Client: The target is a putative transcriptional regulator from Sulfolobaceae, possibly one domain of it, and the binder is a 75-residue minibinder. Proteins of this kind typically control genes by binding DNA.
Target sequence: MESRSPGEEVKSICPIVETIKIIGTESRLIVLRYLFDGPKGFNQLLRLTGLSSKTLSSTLKFMEESGIVERKVVATRPFKVEYTLTQKGKDLESLFKQMGQWGEKWVLNRGS
Starting binder sequence: HNEEEDEALREFLEDLKEMGYKALREKKKELKGLGEKGEKELREIAESIFNFLRDHIGNPKELEEIKKKLEKIIQ

In silico complex, binder last:
Amino acid sequence: MESRSPGEEVKSICPIVETIKIIGTESRLIVLRYLFDGPKGFNQLLRLTGLSSKTLSSTLKFMEESGIVERKVVATRPFKVEYTLTQKGKDLESLFKQMGQWGEKWVLNRGS
Amino acid sequence: HNEEEDEALREFLEDLKEMGYKALREKKKELKGLGEKGEKELREIAESIFNFLRDHIGNPKELEEIKKKLEKIIQ
């Protein structure tokens, strides 16, 4: 019976853990990475991310439901839809930069 | 086949269809009262929405249903 552990406090809510629950899959991280560069269409994201159509669709759906990404009609002649970050999503960029710096140094062993 | 991803794909495509229908309804309201020029523009927008959806949806029966829905919105 796993009711309590040192790393999992009862009735405690950890903002970092809650953040990871939202952004903590590889597909979500890579989609976020490219959306920091500005709005993208679905086919653009397919090419940039290398994800399957099914995975990209479910990832975007989840990120929309989480309030990180929004889908907008940006033109009607021709009809065009783009995905962009909400302010909630944009606020993740400084976090991503720091995570990338840590990964470069400690995981990829790049000091130069 | 991943059933969770299949359902997410279906929901994603349904969302795109509803987004297209909503955009057309809004344009119909904007173009109301502009006579023949407004009607022509509305049909061009509907055609563009259909082409966009056809790029995402391969099922011919579903595409026919979409075409009928777009035509109904125009009328």
What does the binder face?

Consultant: A mixed surface on the target. Its helices offer nonpolar Phe42, Leu60 and Phe62 among Ser57, Ser58 and the charged Lys54, Lys61, Glu64 and Glu65. Its strands add Arg71, Val73, Val81 and Tyr83, and a loop supplies Thr76, Arg77, Pro78 and Phe79. Two binder helices cover it: helix 1 lies mostly over the target's helices and strands, helix 2 mostly over the loop. The structures and the binding effects discussed here are all computed predictions; none has been measured.

Client: The first candidate pairs Glu5→Arg on helix 1 with Ser48→Val on helix 2. What happens?

Consultant: The modelled interaction gets much weaker, so the starting design remains the reference. There, Glu5 rests against the target's Lys54 and hydrogen-bonds to Thr55, while Ser48 touches Pro78 and hydrogen-bonds to the backbone of Phe79. Neither replacement can be placed with confidence. Arg5 probably suffers from like charge near Lys54, but the pair can't be untangled here.

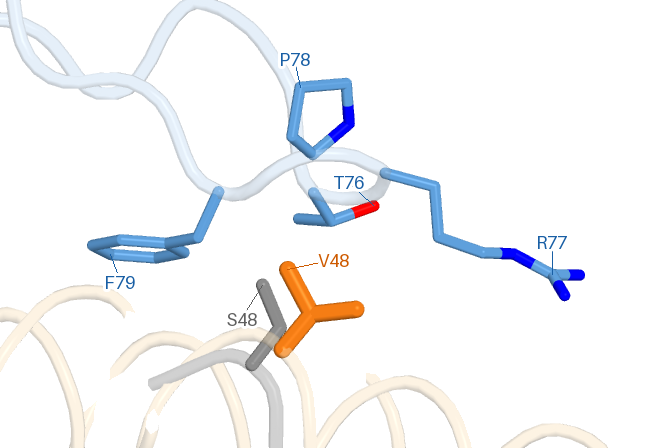
Ser48→Val near the target's Thr76, Arg77, Pro78 and Phe79, with the old side chain in gray, the new one in orange and target residues in blue. Throughout, dashed lines are the polar contacts of just the one model drawn; the text follows the consensus of the predictions, so the two can differ.

Client: Next, Phe12→Asn, in the middle of helix 1?

Consultant: Predicted affinity hardly moves, and the reference keeps Phe12. That ring lies against Phe42, Ser57, Leu60, Arg71 and Tyr83 of the target; Asn12 keeps only a hydrogen bond to Arg71. The contacts alone don't explain why so little is lost.

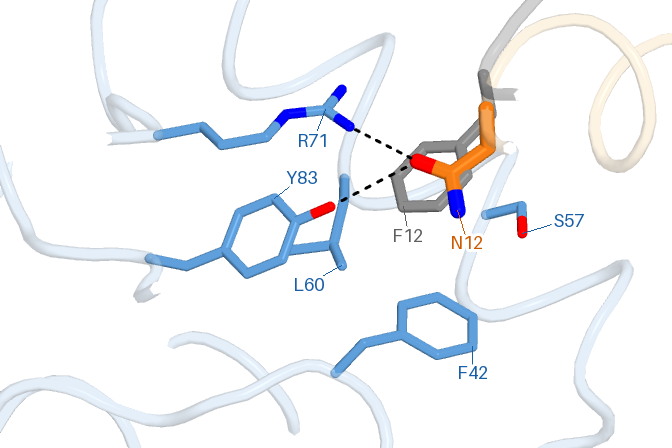
Phe12→Asn, shown with the target's Phe42, Ser57, Leu60, Arg71 and Tyr83.

Client: And Phe12→Pro at the same place?

Consultant: This one is expected to reduce affinity, so Phe12 stays. The aromatic contacts are given up, and Pro12 has no reliable placement. Proline tends to disrupt helices, which probably costs more here than a change of side chain alone.

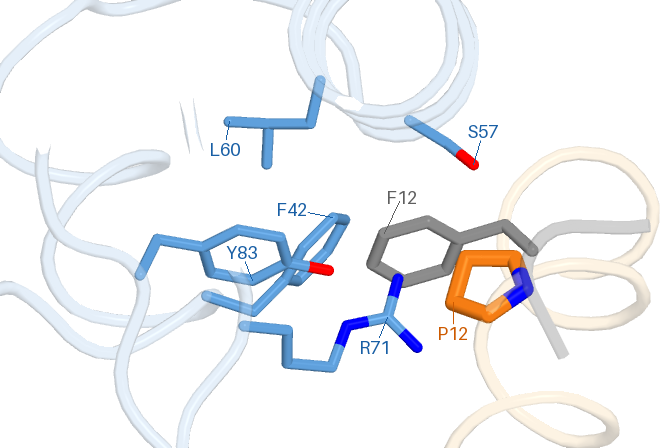
Phe12→Pro, shown with the target's Phe42, Ser57, Leu60, Arg71 and Tyr83.

Client: On helix 2, what does Ile45→Val do?

Consultant: Little: the modelled interaction is about as strong as before, and the edit is not adopted. Ile45 leans on the target's Arg77, whereas Val45 touches neighbouring Thr76, and the binder's Lys27 loses its own contact with Thr76. Val is smaller but still nonpolar, which may be enough at this spot.

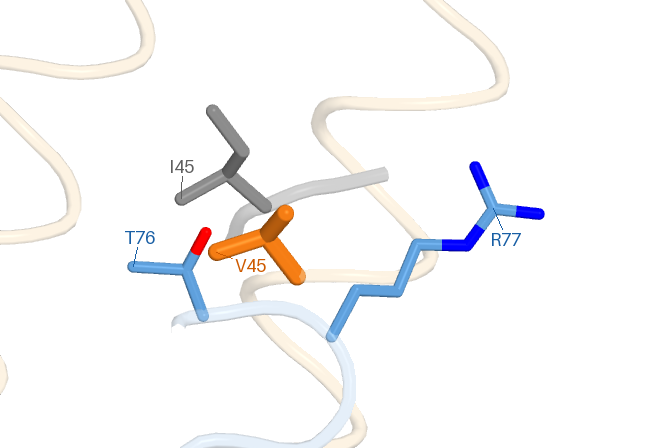
Ile45→Val beside the target's Thr76 and Arg77.

Client: The next candidate combines Glu11→Tyr and Leu16→Phe, both on helix 1.

Consultant: Together they are expected to reduce affinity severely, and neither is kept. In the reference, Glu11 sits near Glu65, a like charge, and Leu16 rests on Arg71. The model places neither new ring confidently. Both are bulkier than what they replace and may not fit, though the two effects can't be separated.

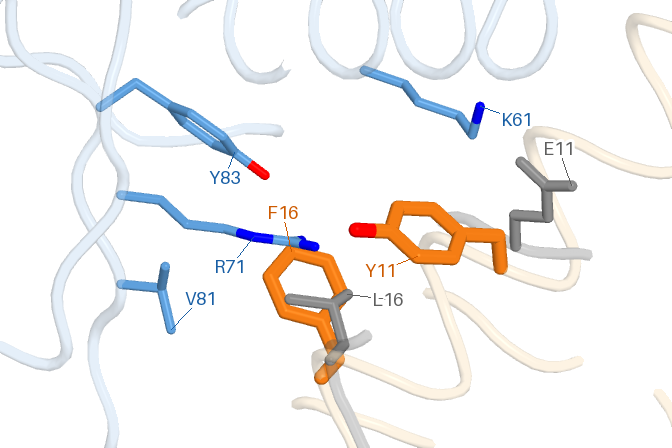
Leu16→Phe and Glu11→Tyr near the target's Lys61, Arg71, Val81 and Tyr83.

Client: What about removing a charge on helix 2 with Glu44→Gln?

Consultant: No real change in predicted binding, so Glu44 remains. Its salt bridge with the target's Arg77 gives way to a hydrogen bond and side-chain contact with the same residue. Gln is uncharged but still polar, which probably preserves most of the interaction.

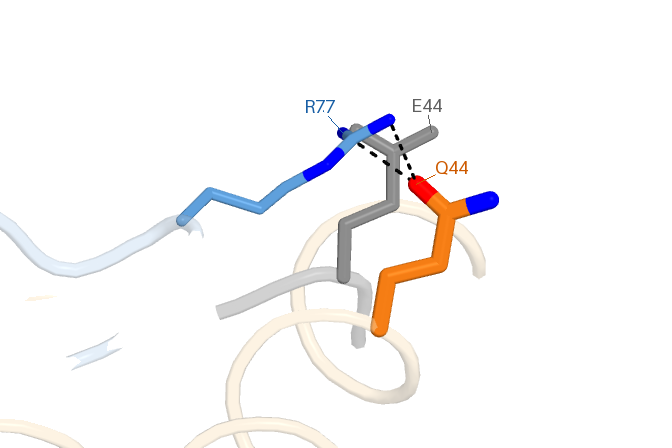
Glu44→Gln facing the target's Arg77.

Client: Ile49→Ser, also on helix 2?

Consultant: The modelled interaction gets weaker, and Ile49 is retained. Ile49 lies against the target's Phe79; Ser49 has no dependable placement. A small polar side chain is likely a poor partner for that aromatic ring.

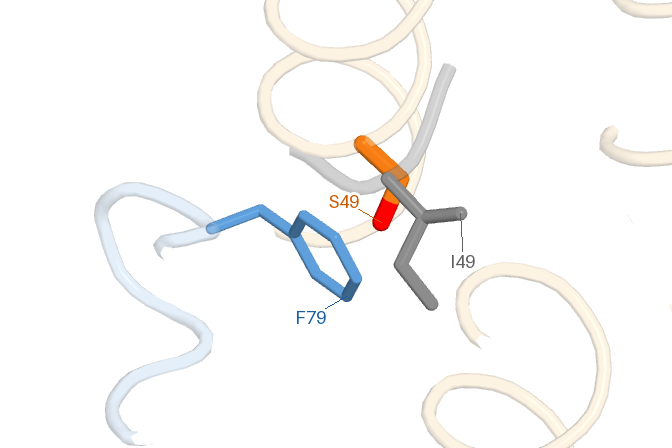
Ile49→Ser beside the target's Phe79.

Client: Now Ser48→Val by itself, without the change at position 5?

Consultant: Affinity is again expected to fall a long way, so Ser48 stays. This isolates the position: the change is enough for a large predicted loss without any help from Arg5. Val cannot make the side-chain hydrogen bond that Ser48 forms with the backbone of the target's Phe79, which probably matters here.

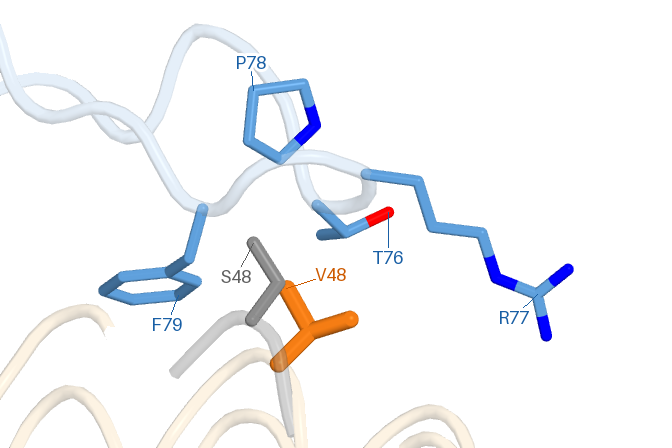
Ser48→Val alone, with the target's Thr76, Arg77, Pro78 and Phe79.

Client: Back on helix 1, the next candidate has Met19→Leu and Gly20→Ala.

Consultant: This pair is expected to enhance affinity, and both edits carry forward into a new reference. Leu19 keeps Met19's contacts with the target's Arg71, Val73 and Val81. Gly20 only grazes Phe79, while Ala20 rests against it, and the binder's Ala23 gains contact with Val73. The added nonpolar contact may help, but the two edits were not tested apart.

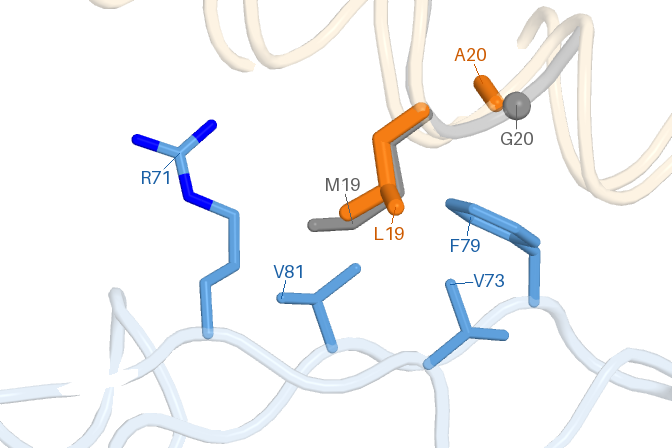
Met19→Leu and Gly20→Ala near the target's Arg71, Val73, Phe79 and Val81.

Client: From that reference, Glu5→Lys with Asp6→Glu?

Consultant: Weaker modelled binding, so both acids stay as they were. Lys5 still touches the target's Lys54 and hydrogen-bonds to Thr55, but loses Glu5's bond to Ser58. Glu6 preserves Asp6's salt bridge with Lys54 and adds contact with it. Lys5 facing Lys54 is the likelier problem, since like charges repel, though the pair leaves this open.

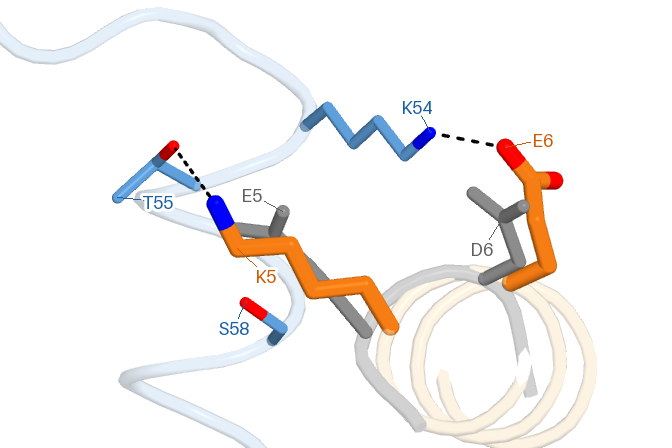
Glu5→Lys and Asp6→Glu near the target's Lys54, Thr55 and Ser58.

Client: Asp6→Glu returns in the next candidate, this time with Phe12→His.

Consultant: The modelled interaction gets far weaker, and the reference is unchanged. Glu6 behaves as before. His12 still meets the target's Phe42 and Ser57 and hydrogen-bonds to Tyr83, but gives up Phe12's contacts with Leu60, Lys61 and Arg71. The smaller, more polar ring probably fills the site less well, although Asp6→Glu may contribute.

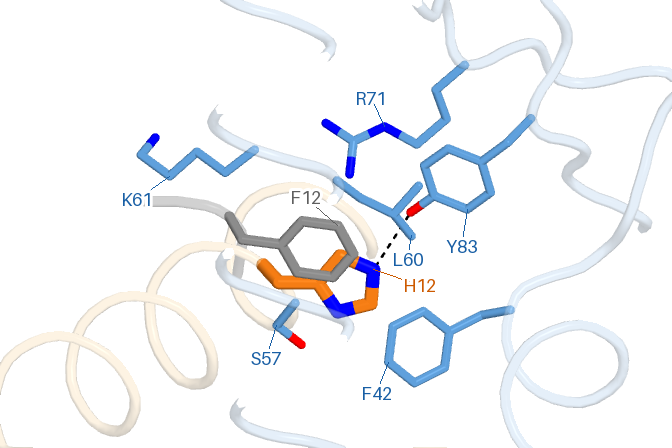
Phe12→His, shown with the target's Phe42, Ser57, Leu60, Lys61, Arg71 and Tyr83.

Client: Glu11→Pro and Leu16→Asp, together on helix 1?

Consultant: A large drop in affinity is expected, and neither edit is taken up. Glu11 sits by the target's Glu65 and Leu16 against Arg71; neither replacement is confidently placed. Proline within a helix is a plausible cause, but Asp16 came with it, so the blame can't be assigned.

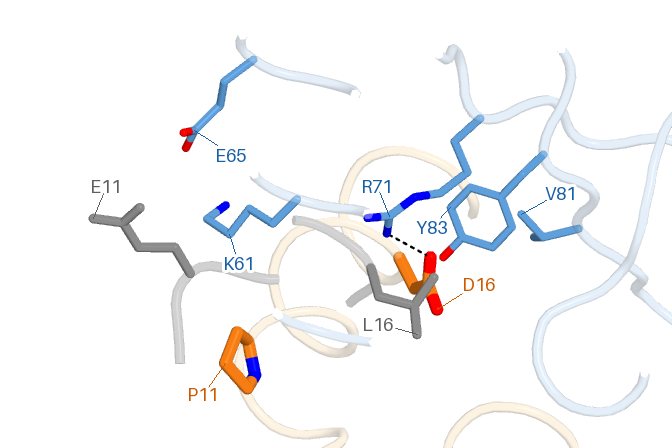
Leu16→Asp and Glu11→Pro near the target's Lys61, Glu65, Arg71, Val81 and Tyr83.

Client: Next come Ala8→Leu and Lys27→Ser, towards opposite ends of helix 1.

Consultant: The modelled interaction gets stronger, so both edits join the reference. Ala8 touches only the target's Ser58; Leu8 also reaches Lys61 and Phe62. Ser27 merely grazes Thr76, where Lys27 made fuller contact. The larger nonpolar side chain at position 8 is the likelier source of the gain, but this candidate alone can't prove it.

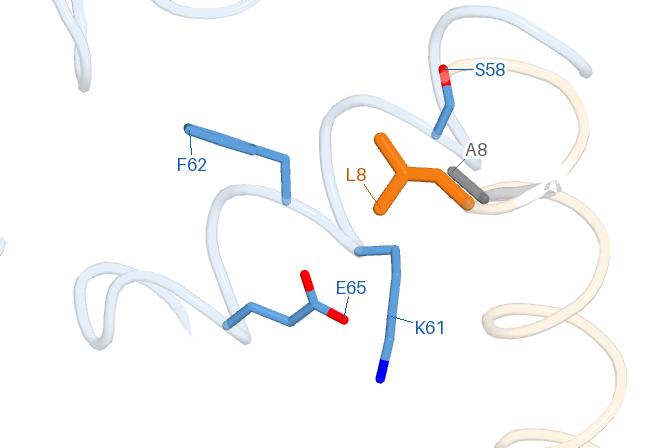
Ala8→Leu near the target's Ser58, Lys61, Phe62 and Glu65.

Client: On this newer reference, Glu5→Asn plus Leu19→Tyr?

Consultant: Predicted affinity drops sharply, and both edits are left out. Asn5 keeps only a glancing contact with the target's Ser58, losing Lys54 and Thr55, and the binder's Asp6 loses its salt bridge with Lys54. Tyr19 gains Lys72 and hydrogen bonds to the backbone of Arg71 and Val73, but loses Val81. Asn5's lack of charge probably hurts beside Lys54; how much Tyr19 adds is unclear.

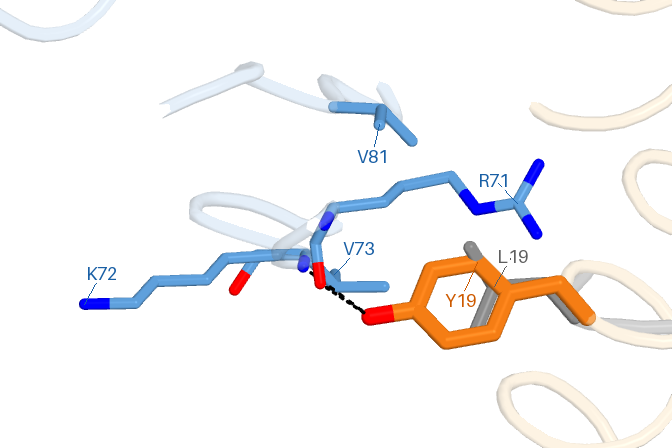
Leu19→Tyr near the target's Arg71, Lys72, Val73 and Val81.

Client: Leu8→Val, changed alone?

Consultant: It is expected to reduce affinity strongly, so Leu8 stays. Val8 still meets the target's Ser58 and Lys61 but no longer Phe62, and the binder's Glu5 loses its hydrogen bond to Thr55. Val is shorter, which probably explains the missing reach.

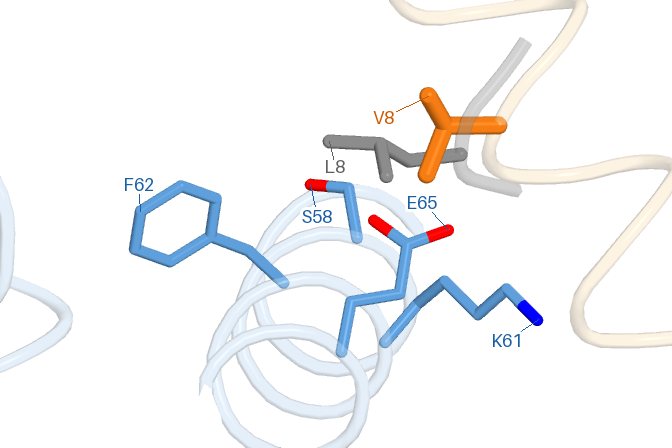
Leu8→Val near the target's Ser58, Lys61, Phe62 and Glu65.

Client: Phe52→Tyr, on helix 2?

Consultant: Stronger modelled binding, and Tyr52 enters the reference. Both rings lie against the target's Phe79 and Val81, so the listed contacts don't show where the gain comes from.

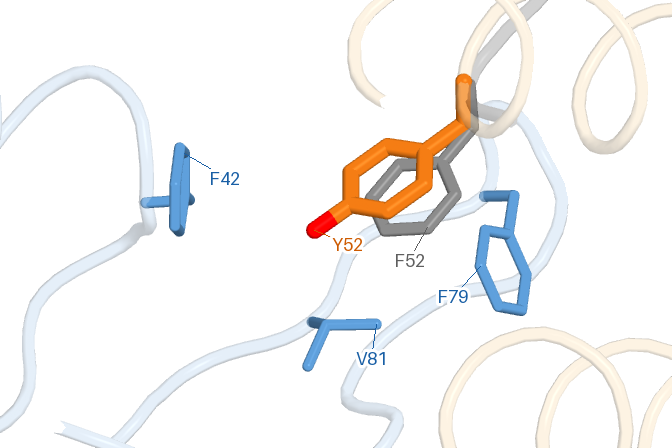
Phe52→Tyr near the target's Phe42, Phe79 and Val81.

Client: Then Glu5→Trp with Glu11→Ser?

Consultant: The modelled interaction gets weaker, and both glutamates remain. Trp5 touches the target's Thr55 and Ser58, and its backbone hydrogen-bonds to Ser58, but contact with Lys54 is gone. Ser11 still touches Lys61 and no longer brings a negative charge near Glu65. Losing Glu5's attraction to Lys54 may outweigh that relief, though the edits came together.

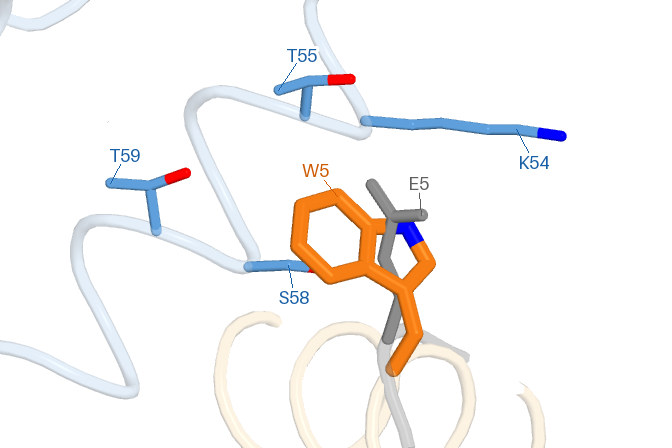
Glu5→Trp near the target's Lys54, Thr55, Ser58 and Thr59.

Client: And Phe12→Gln?

Consultant: Affinity is expected to fall steeply, so Phe12 stays. Gln12 touches the target's Ser57 and Lys61 and hydrogen-bonds to Arg71 and Tyr83, but loses Phe42 and Leu60. Those polar bonds probably can't replace the ring's nonpolar contact. Asn12 came out level against the starting design, a difference the contacts don't resolve.

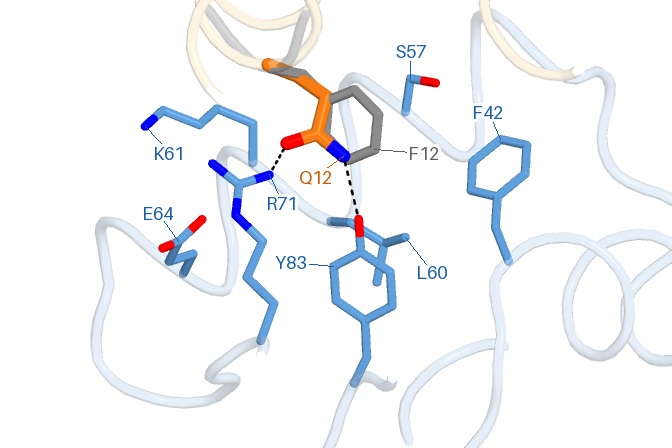
Phe12→Gln, shown with the target's Phe42, Ser57, Leu60, Lys61, Glu64, Arg71 and Tyr83.

Client: Which design is the overall best, then?

Consultant: The last reference, carrying Ala8→Leu, Met19→Leu, Gly20→Ala, Lys27→Ser and Phe52→Tyr. Its predicted binding is much stronger than the starting design's; whether it binds in reality is unknown.
Final binder sequence: HNEEEDELLREFLEDLKELAYKALRESKKELKGLGEKGEKELREIAESIFNYLRDHIGNPKELEEIKKKLEKIIQ

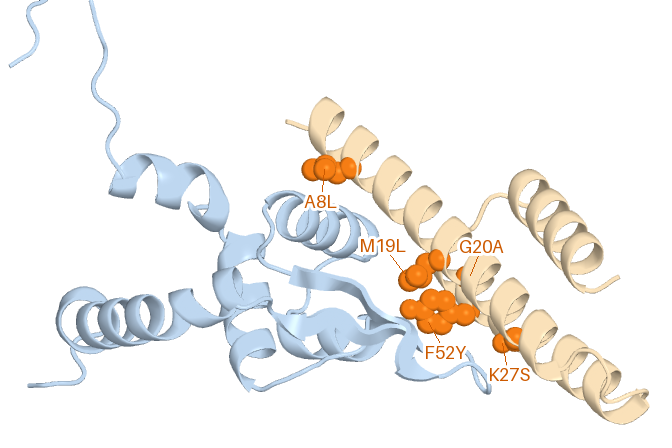
The whole final complex, with the target in pale blue, the binder in pale orange and the changed side chains Leu8, Leu19, Ala20, Ser27 and Tyr52 as orange spheres.

Client: What does this target want from a binder?

Consultant: On helix 1, the predictions favor a large aromatic at position 12, against Phe42 and Leu60, and a nonpolar side chain as long as Leu at position 8, reaching Phe62. They favor Glu at position 5, near Lys54: Arg, Lys, Asn and Trp all did worse there, though always alongside another edit. Leu19 and Ala20 are favored as a pair.

On helix 2, position 48 calls for a small side chain that can hydrogen-bond to the backbone of Phe79, as Ser does. Position 49 needs a nonpolar one against Phe79, and position 52 an aromatic, with Tyr preferred to Phe. There is more freedom at position 45, where Ile and Val come out level, and at 44, where Glu and Gln both engage Arg77.

The predictions advise against proline at position 12, Val at 48, Ser at 49 and shortening Leu8. Positive charge at position 5 also looks unwise. Positions 11 and 16 remain less certain: their joint changes lost badly, but neither was tested alone.